A phenylalanine on a loop, beside a largely hydrophobic stretch of helices, was the landmark of this site on an acyl-CoA dehydrogenase family protein from Gammaproteobacteria. All structures and binding effects described here were predicted by computation, and none was measured.

Target sequence, possibly one domain of the protein: MPDFIQVPALEGIVDRLRIAFAATAEHYDRTASFPFENFDRLSDAGLLALTVPRKFGGAGAGLADAVAVVGGIARGEPSTALVLAMQYA

Starting minibinder, 68 residues in three helices: MSYIELLIHIALFFRSSSSGRELRDKFLRTMDEAERIAADEDADDETLQAKFEELLEIAREVKRKAAQ

Folding the sequences together gives this model.
């Protein structure tokens, strides 16, 4: 059975997104703009469907994985992480 | 409301009000605790579930206030 998303790959993806979101957060604050692309990046990485069962096209991840992802994103940009946590509920 | 619209409202709320900054900081503190529980091999599933529900309640309060 293929395990498309595994914990090590997930950590790498989240770390890259955290860095990207942190790097642009100061720009958004300085220019009074909004982080429109953050959710597109999450979608492209497959993280919006992380907890959706595999039979419905998701990764089937459990609660500990969801917490790790939201926590990692929160260190880059908290508003994105908060919305993502609500998506996982 | 679209994810984009919700994100805009929450980001503004976090930046522009003391209430928003307090709830942001509460969310981040609670998130840190949830991460520690998730990494603890000895913690039971019920403990993590309760902490995640605490996070969601903070998130719902932020959503309510940001939409006002």
């Amino acid at each position: 059975m293929p395990d498309f998303i595994q914990v090590p790959a997930l950590e790498g993806i989240v770390d890259r997104l955290r860095i990207a979101f942190a790097a642009t957060a100061e720009h958004y604050d300085r220019t009074a703009s909004f982080p429109f692309e953050n959710f597109d990046r999450l979608s492209d990485a497959g993280l919006l469907a992380l907890t959706v069962p595999r039979k419905f096209g998701g990764a089937g991840a459990g609660l500990a994985d969801a917490v790790a992802v939201v926590g990692g994103i929160a260190r880059g940009e908290p508003s994105t992480a908060l919305v993502l946590a609500m998506q996982y509920a | 409301m679209s994810y984009i619209e919700l994100l805009i409202h929450i980001a503004l709320f976090f930046r522009s009000s003391s209430s928003g900054r307090e709830l942001r900081d509460k969310f981040l503190r609670t998130m840190d605790e949830a991460e520690r529980i998730a990494a603890d091999e000895d913690a039971d599933d019920e403990t993590l579930q309760a902490k995640f529900e605490e996070l969601l309640e903070i998130a719902r309060e932020v959503k309510r206030k940001a939409a006002q």

In the starting model, binder helix 1 lay against that phenylalanine, target F34, and against target S79 and V83. Helix 2 ran along the target from A64 to L82, and helix 3 covered target L63, L82, M86 and A89. Salt bridges joined binder R15 to target D29 and binder E35 to target R75. Each variant was made from the best design so far, called the template, and all substitutions were in the binder.

## Variant 1: L12G and Q49V

L12G with Q49V was predicted to be neutral, and the starting design remained the template. Glycine in helix 1 gave up the leucine's contact with target F34, while valine in helix 3 met target L63 as the glutamine had. The leucine appeared dispensable in this setting, although a gain from the more hydrophobic valine could have masked its loss.

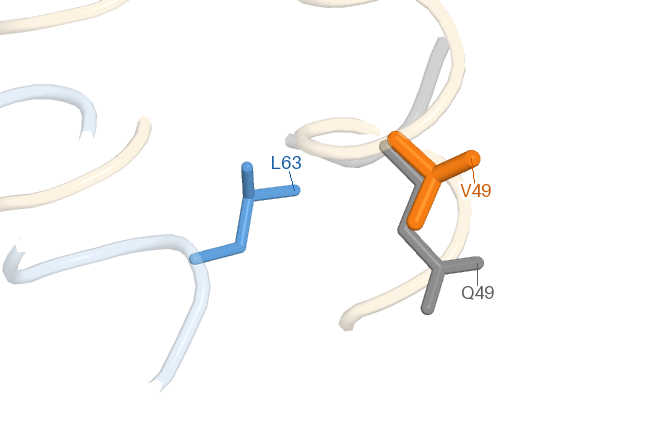
Q49V beside target L63, with the old side chain in gray, the new one in orange and the target residue in blue. Only one of the repeated predictions is pictured each time, with dashes for its possible hydrogen bonds; the text counts only contacts that most of the models share.

## Variant 2: K63A

K63A scored level with the template and was not kept. The lysine, in helix 3, had only grazed target M86, and alanine made no lasting contact, so there was probably little to lose.

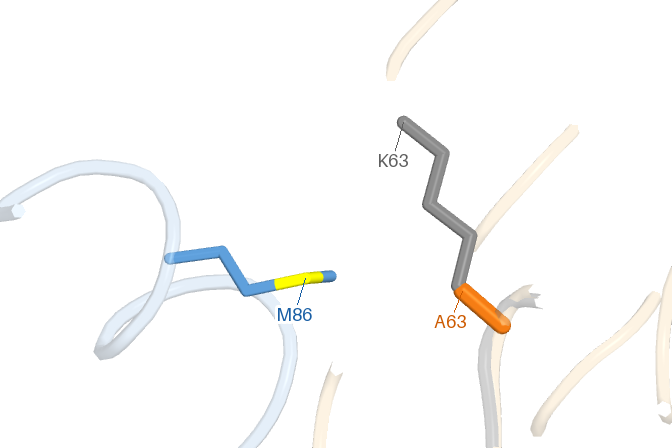
K63A shown with target M86.

## Variant 3: Y3F

Y3F was expected to leave affinity about unchanged and was set aside. Removing the hydroxyl from this helix 1 residue cost a hydrogen bond to target Q87. The ring stayed against target F39 and V83 and newly reached target L42, L48 and L84, while binder I4 gained target F39. Added hydrophobic contact may have balanced the lost polar one.

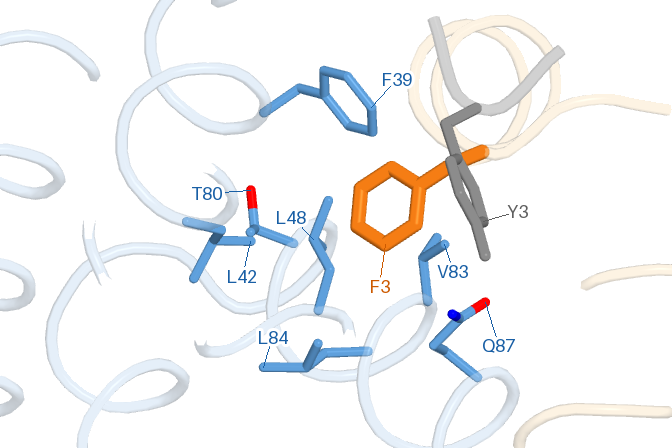
Y3F among target F39, L42, L48, V83, L84 and Q87.

## Variant 4: F52W and K63A

Combining F52W and K63A in helix 3 was computed to make little difference, so the template stood. Tryptophan kept the contact with target L63 and extended to target V67 and A85, and the alanine now rested against target M86. Elsewhere, binder R15 lost its salt bridge to target D29. The gains and the loss may have cancelled, or each may have mattered little.

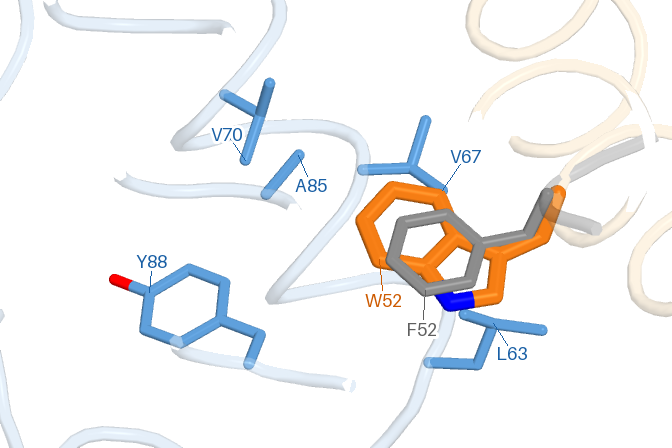
F52W with target L63, V67, V70, A85 and Y88.

## Variant 5: I10V and A11M

The helix 1 pair I10V and A11M was predicted to be neutral and was not carried forward. Valine met target S79 as isoleucine had, and methionine pressed against target P35 and S79, which alanine had only brushed. Binder L7 gained target V83, but binder Y3 lost both that contact and its hydrogen bond to target Q87, suggesting that contacts had merely been redistributed.

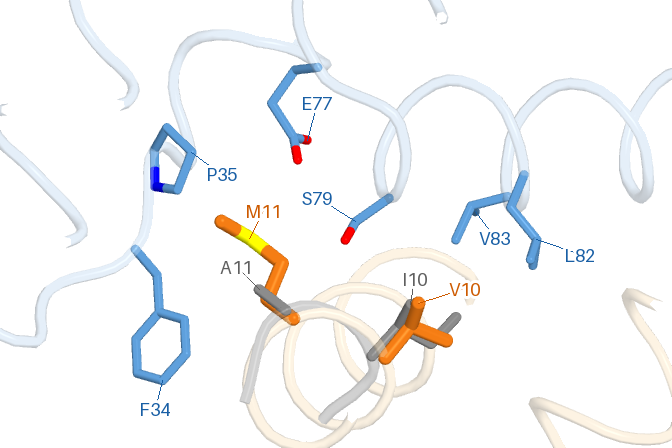
A11M and I10V near target F34, P35, S79, L82 and V83.

## Variant 6: I8V

I8V scored about the same as the template, which was retained. Though one carbon smaller, valine in helix 1 still reached target F34 and F36, so either branched side chain seemed to suit these rings. Binder Y3 lost target V83 at no evident cost.

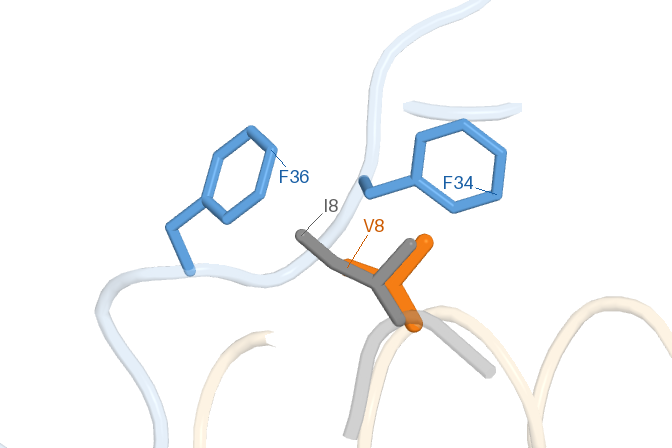
I8V next to target F34 and F36.

## Variant 7: L6R and L12F

No appreciable change in affinity was expected from L6R with L12F, and neither was adopted. In helix 1, arginine abandoned the leucine's contact with target V83, while phenylalanine took over the contact with target F34. Binder position 12 had now tolerated both glycine and an aromatic ring, though each came with a second substitution.

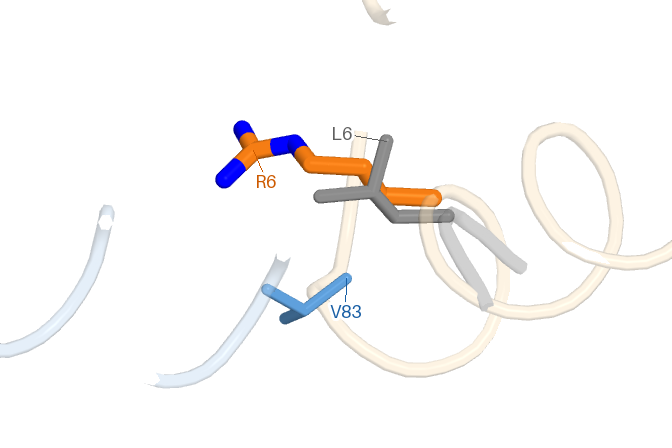
L6R shown with target V83.

## Variant 8: L7M and E35F

L7M with E35F was predicted to destabilize the complex and was discarded. Methionine in helix 1 kept target T80 but exchanged target P35 and S79 for F34, F39 and V83. Phenylalanine in helix 2 lay against target A68 and G71 but could not replace the glutamate's salt bridge to target R75. Losing that charge pair was a plausible cause, although neither substitution was tested alone.

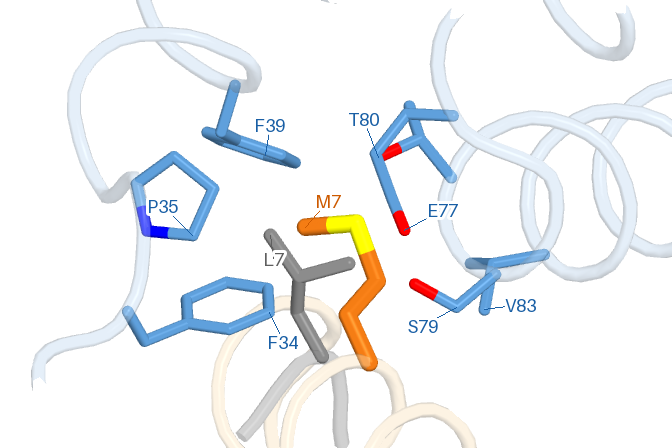
L7M amid target F34, P35, F39, S79, T80 and V83.

## Variant 9: I10V and F27W

I10V with F27W was predicted to stabilize the complex, and this variant became the template. Tryptophan in helix 2 preserved the phenylalanine's contacts with target A81 and L82 and also reached target V70, as though the larger ring filled this hydrophobic patch better. Valine left target S79 and only skimmed target L82 and M86.

Helix 1 also changed partners: binder L7 and A11 gained target F34 and binder L12 gained target A32, while binder Y3 and L6 lost target V83 and binder L7 lost target P35. Since I10V had earlier been part of a neutral pair, tryptophan was the likelier contributor, but this variant did not separate them.

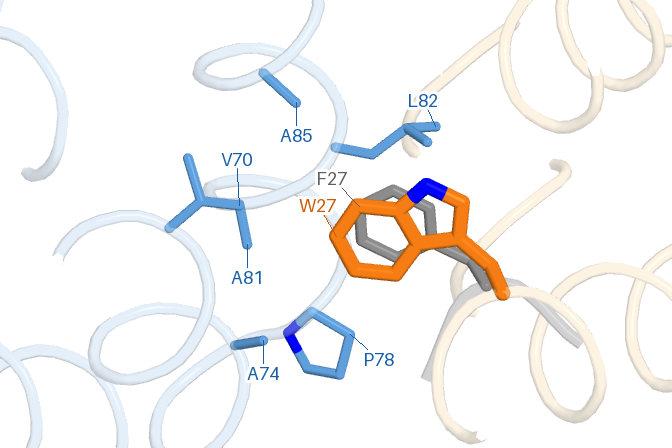
F27W with target V70, A74, P78, A81, L82 and A85.

## Variant 10: L12E and R15S

Together, L12E and R15S were computed to be unfavorable, and both were dropped. The helix 1 arginine had formed hydrogen bonds to target S79 and to the backbone of target Y28 and S33, plus the salt bridge to target D29. The much shorter serine kept none of these. Glutamate lost the leucine's contact with target A32 and only grazed target Y28. Given the earlier tolerance at binder position 12, the arginine's network was the stronger suspect, though an added negative charge near target D29 might also have hurt.

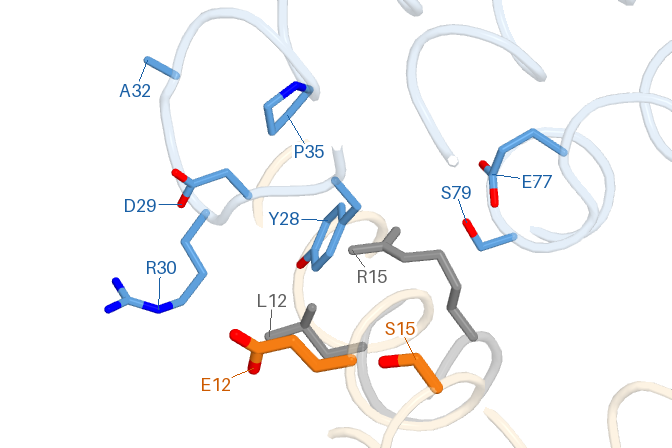
R15S and L12E near target Y28, D29, A32 and S79.

## Variant 11: M31L

M31L was expected to enhance affinity and joined I10V and F27W in the template. Leucine in helix 2 stayed against target V70 and G71 but no longer reached target V67, so the contacts alone did not explain the gain. Leucine has fewer rotatable bonds than methionine and may have settled more readily on the flat surface that a glycine leaves on a helix.

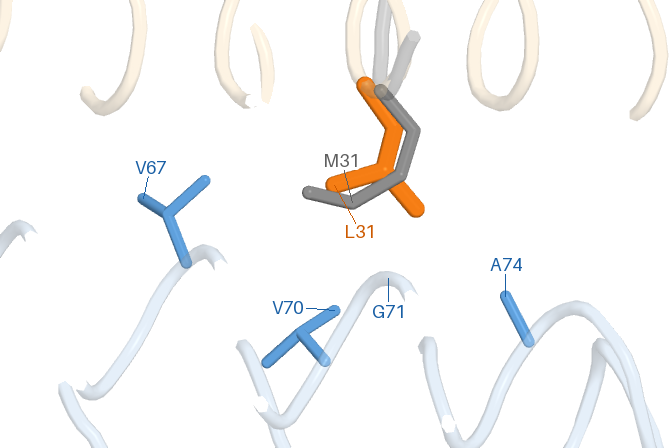
M31L facing target V67, V70, G71 and A74.

## Variant 12: W27F

The reversion W27F scored below the template, so tryptophan stayed. Phenylalanine held target A81 and L82 but fell short of target V70, and in helix 1, binder L7 lost target F34 and V83 and binder L12 lost target A32. This single substitution isolated the predicted value of tryptophan in this template and supported the idea that its reach toward target V70 mattered.

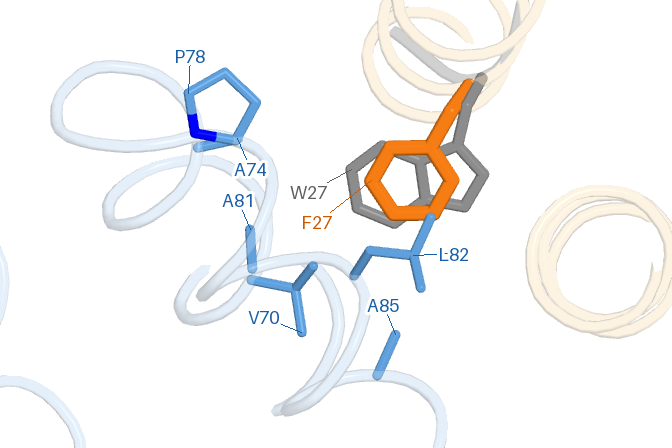
W27F with target V70, A74, P78, A81, L82 and A85.

## Variant 13: S16N

S16N was predicted to be deleterious and was not kept. Neither serine nor asparagine at this helix 1 position contacted the target consistently, leaving no direct explanation. The effect may have been indirect: binder L7 and A11 lost target F34 and binder L12 lost target A32, while binder L7 turned to target P35 and F39.

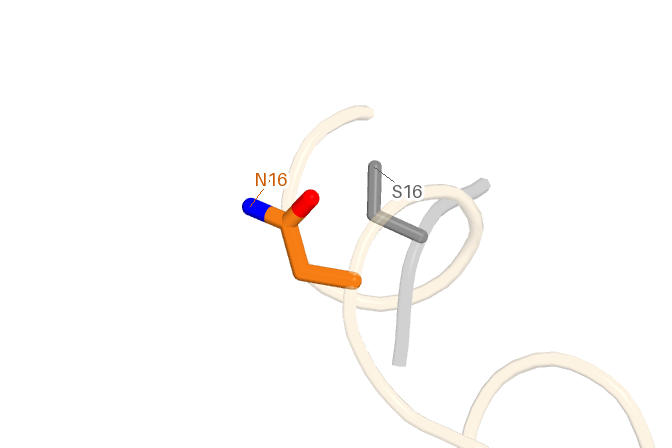
S16N, with no target residue near enough to be drawn.

## Variant 14: Y3R and S16N

Pairing Y3R with S16N gave a variant that scored on a par with the template and did not replace it. Binder Y3 had no stable contact by this stage, and arginine only brushed target Q87. This time the asparagine hydrogen-bonded to the backbone of target D29 and lay against target A32, and helix 1 kept its contacts with the target loop. That may be why the penalty of S16N alone disappeared, though how Y3R contributed was unclear.

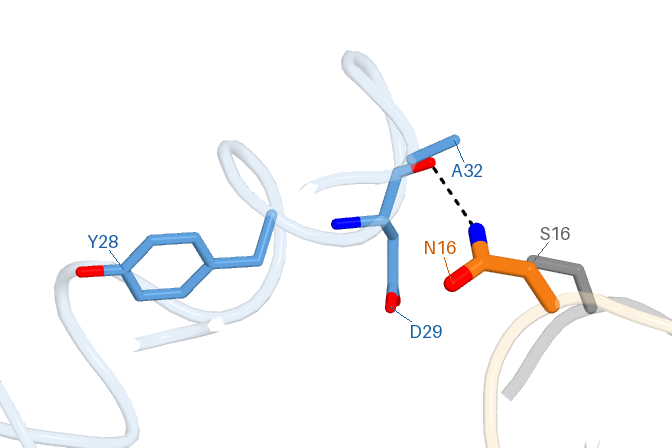
S16N beside target Y28, D29 and A32.

## Variant 15: F14L and L31I

F14L with L31I was expected to reduce affinity sharply and was rejected. The helix 1 phenylalanine had spanned target P78, S79 and L82, whereas leucine reached only S79. In helix 2, isoleucine, which branches closer to the backbone, made only glancing contact with target V70, G71 and A74. Binder R15 also lost its hold on target Y28, and a new salt bridge from binder D32 to target R75 evidently did not compensate. Both substituted positions loosened, so the loss could not be assigned to either.

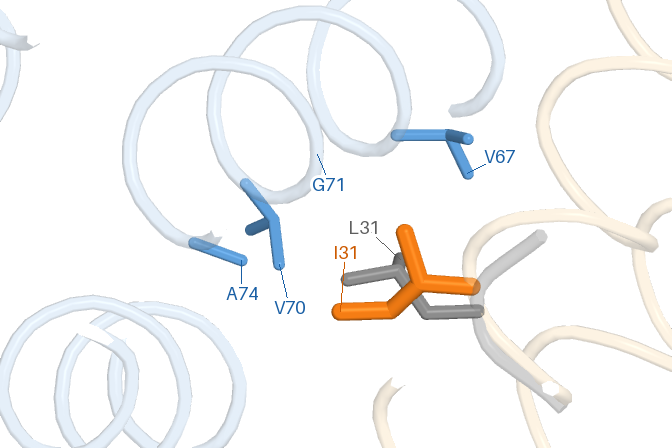
L31I facing target V67, V70, G71 and A74.

## Variant 16: A11G

A11G was computed to be strongly unfavorable, and alanine was retained. Its methyl group had rested against target F34, while glycine scarcely reached target F34 or S79. Binder L12 lost target A32 and S33, and binder R15 lost its hydrogen bond to the backbone of target Y28. Glycine probably both left a gap and made helix 1 less stable.

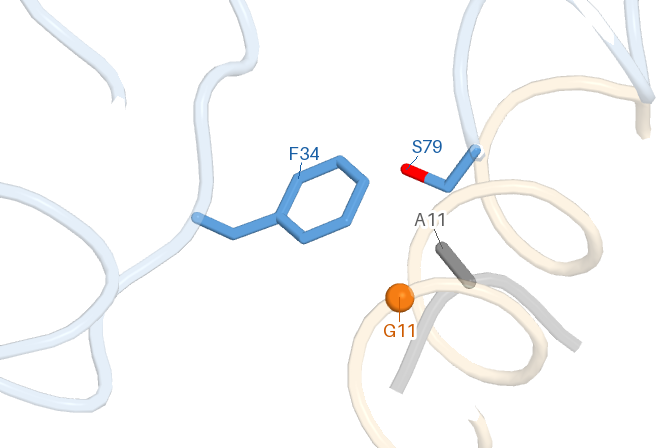
A11G near target F34 and S79.

## Variant 17: A59G

A59G was predicted to destabilize the complex, leaving the template unchanged. Alanine in helix 3 had sat against target M86, and glycine only skimmed target L82 and M86. Farther away, binder L7 and L12 lost contacts with the target loop. Lost methyl packing and glycine's low helix propensity were again plausible causes.

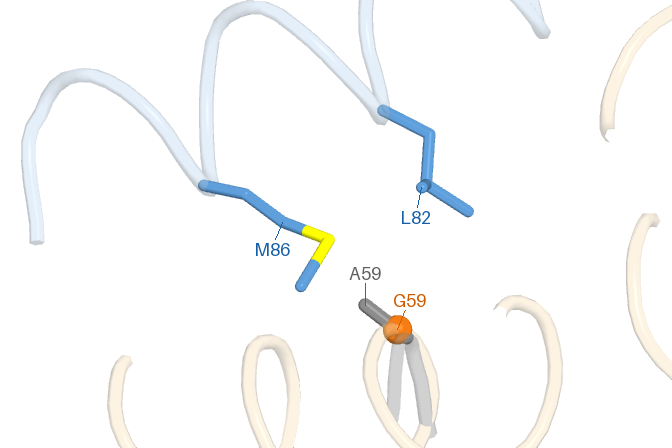
A59G beside target L82 and M86.

## Variant 18: A11L

A11L scored below the template and was not adopted. Leucine contacted target P35 as well as F34, but binder L7 lost target F34 and binder L12 lost target A32 and S33. The extra bulk may have held its neighbors off the loop. Methionine had been tolerated here alongside I10V in the starting design, perhaps because it is unbranched or because helix 1 sat differently then.

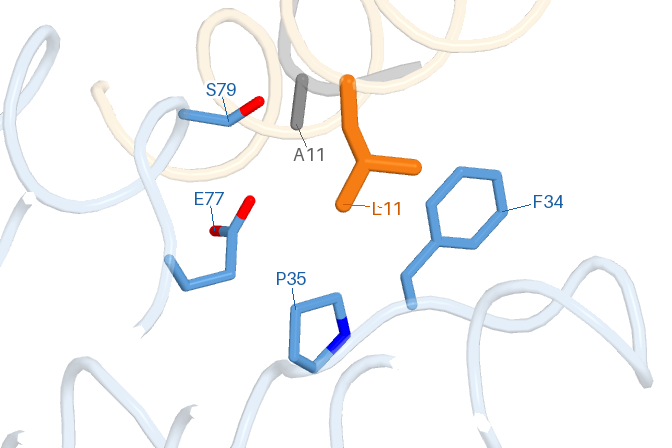
A11L with target F34, P35, E77 and S79.

## The resulting design and what the predictions favored

The best design overall carried I10V, F27W and M31L. It scored far above the starting design, and its interface was predicted with confidence.

Final sequence: MSYIELLIHVALFFRSSSSGRELRDKWLRTLDEAERIAADEDADDETLQAKFEELLEIAREVKRKAAQ

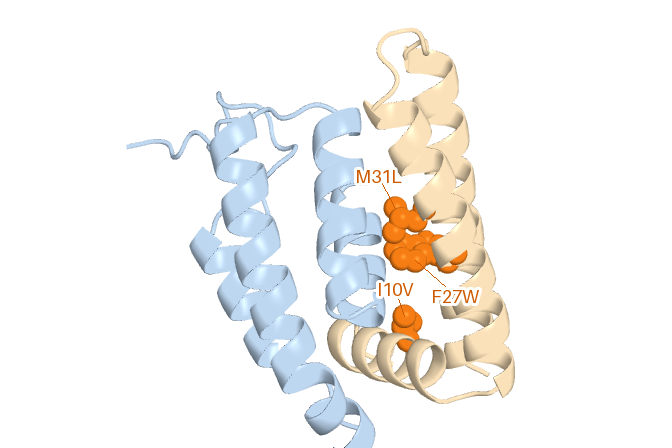
The whole final complex, with the target in pale blue, the binder in pale orange and the side chains of I10V, F27W and M31L as orange spheres.

The predictions favored closely fitted hydrophobic side chains on helix 2, with the clearest evidence for tryptophan at binder position 27, spanning target V70, A81 and L82, and leucine at position 31, over target V70 and G71. Alanine was preferred to glycine or leucine at binder position 11, against target F34, and to glycine at position 59, against target M86.

Paired substitutions gave less certain support for keeping aromatic binder F14 across target P78, S79 and L82, long and cationic binder R15 at target Y28, D29 and S33, and acidic binder E35 opposite target R75. Binder positions 3, 6, 8, 12, 49, 52 and 63 accepted at least some changes, often in pairs, without predicted benefit.

The predictions argued against glycine in place of the interface alanines, a smaller ring at binder position 27, and S16N on its own. Extra contacts were not reliably rewarded, and many unfavorable variants shared a weaker hold of helix 1 on target A32 to F34, so the favored binder filled the patch around target V70 while staying seated on that loop.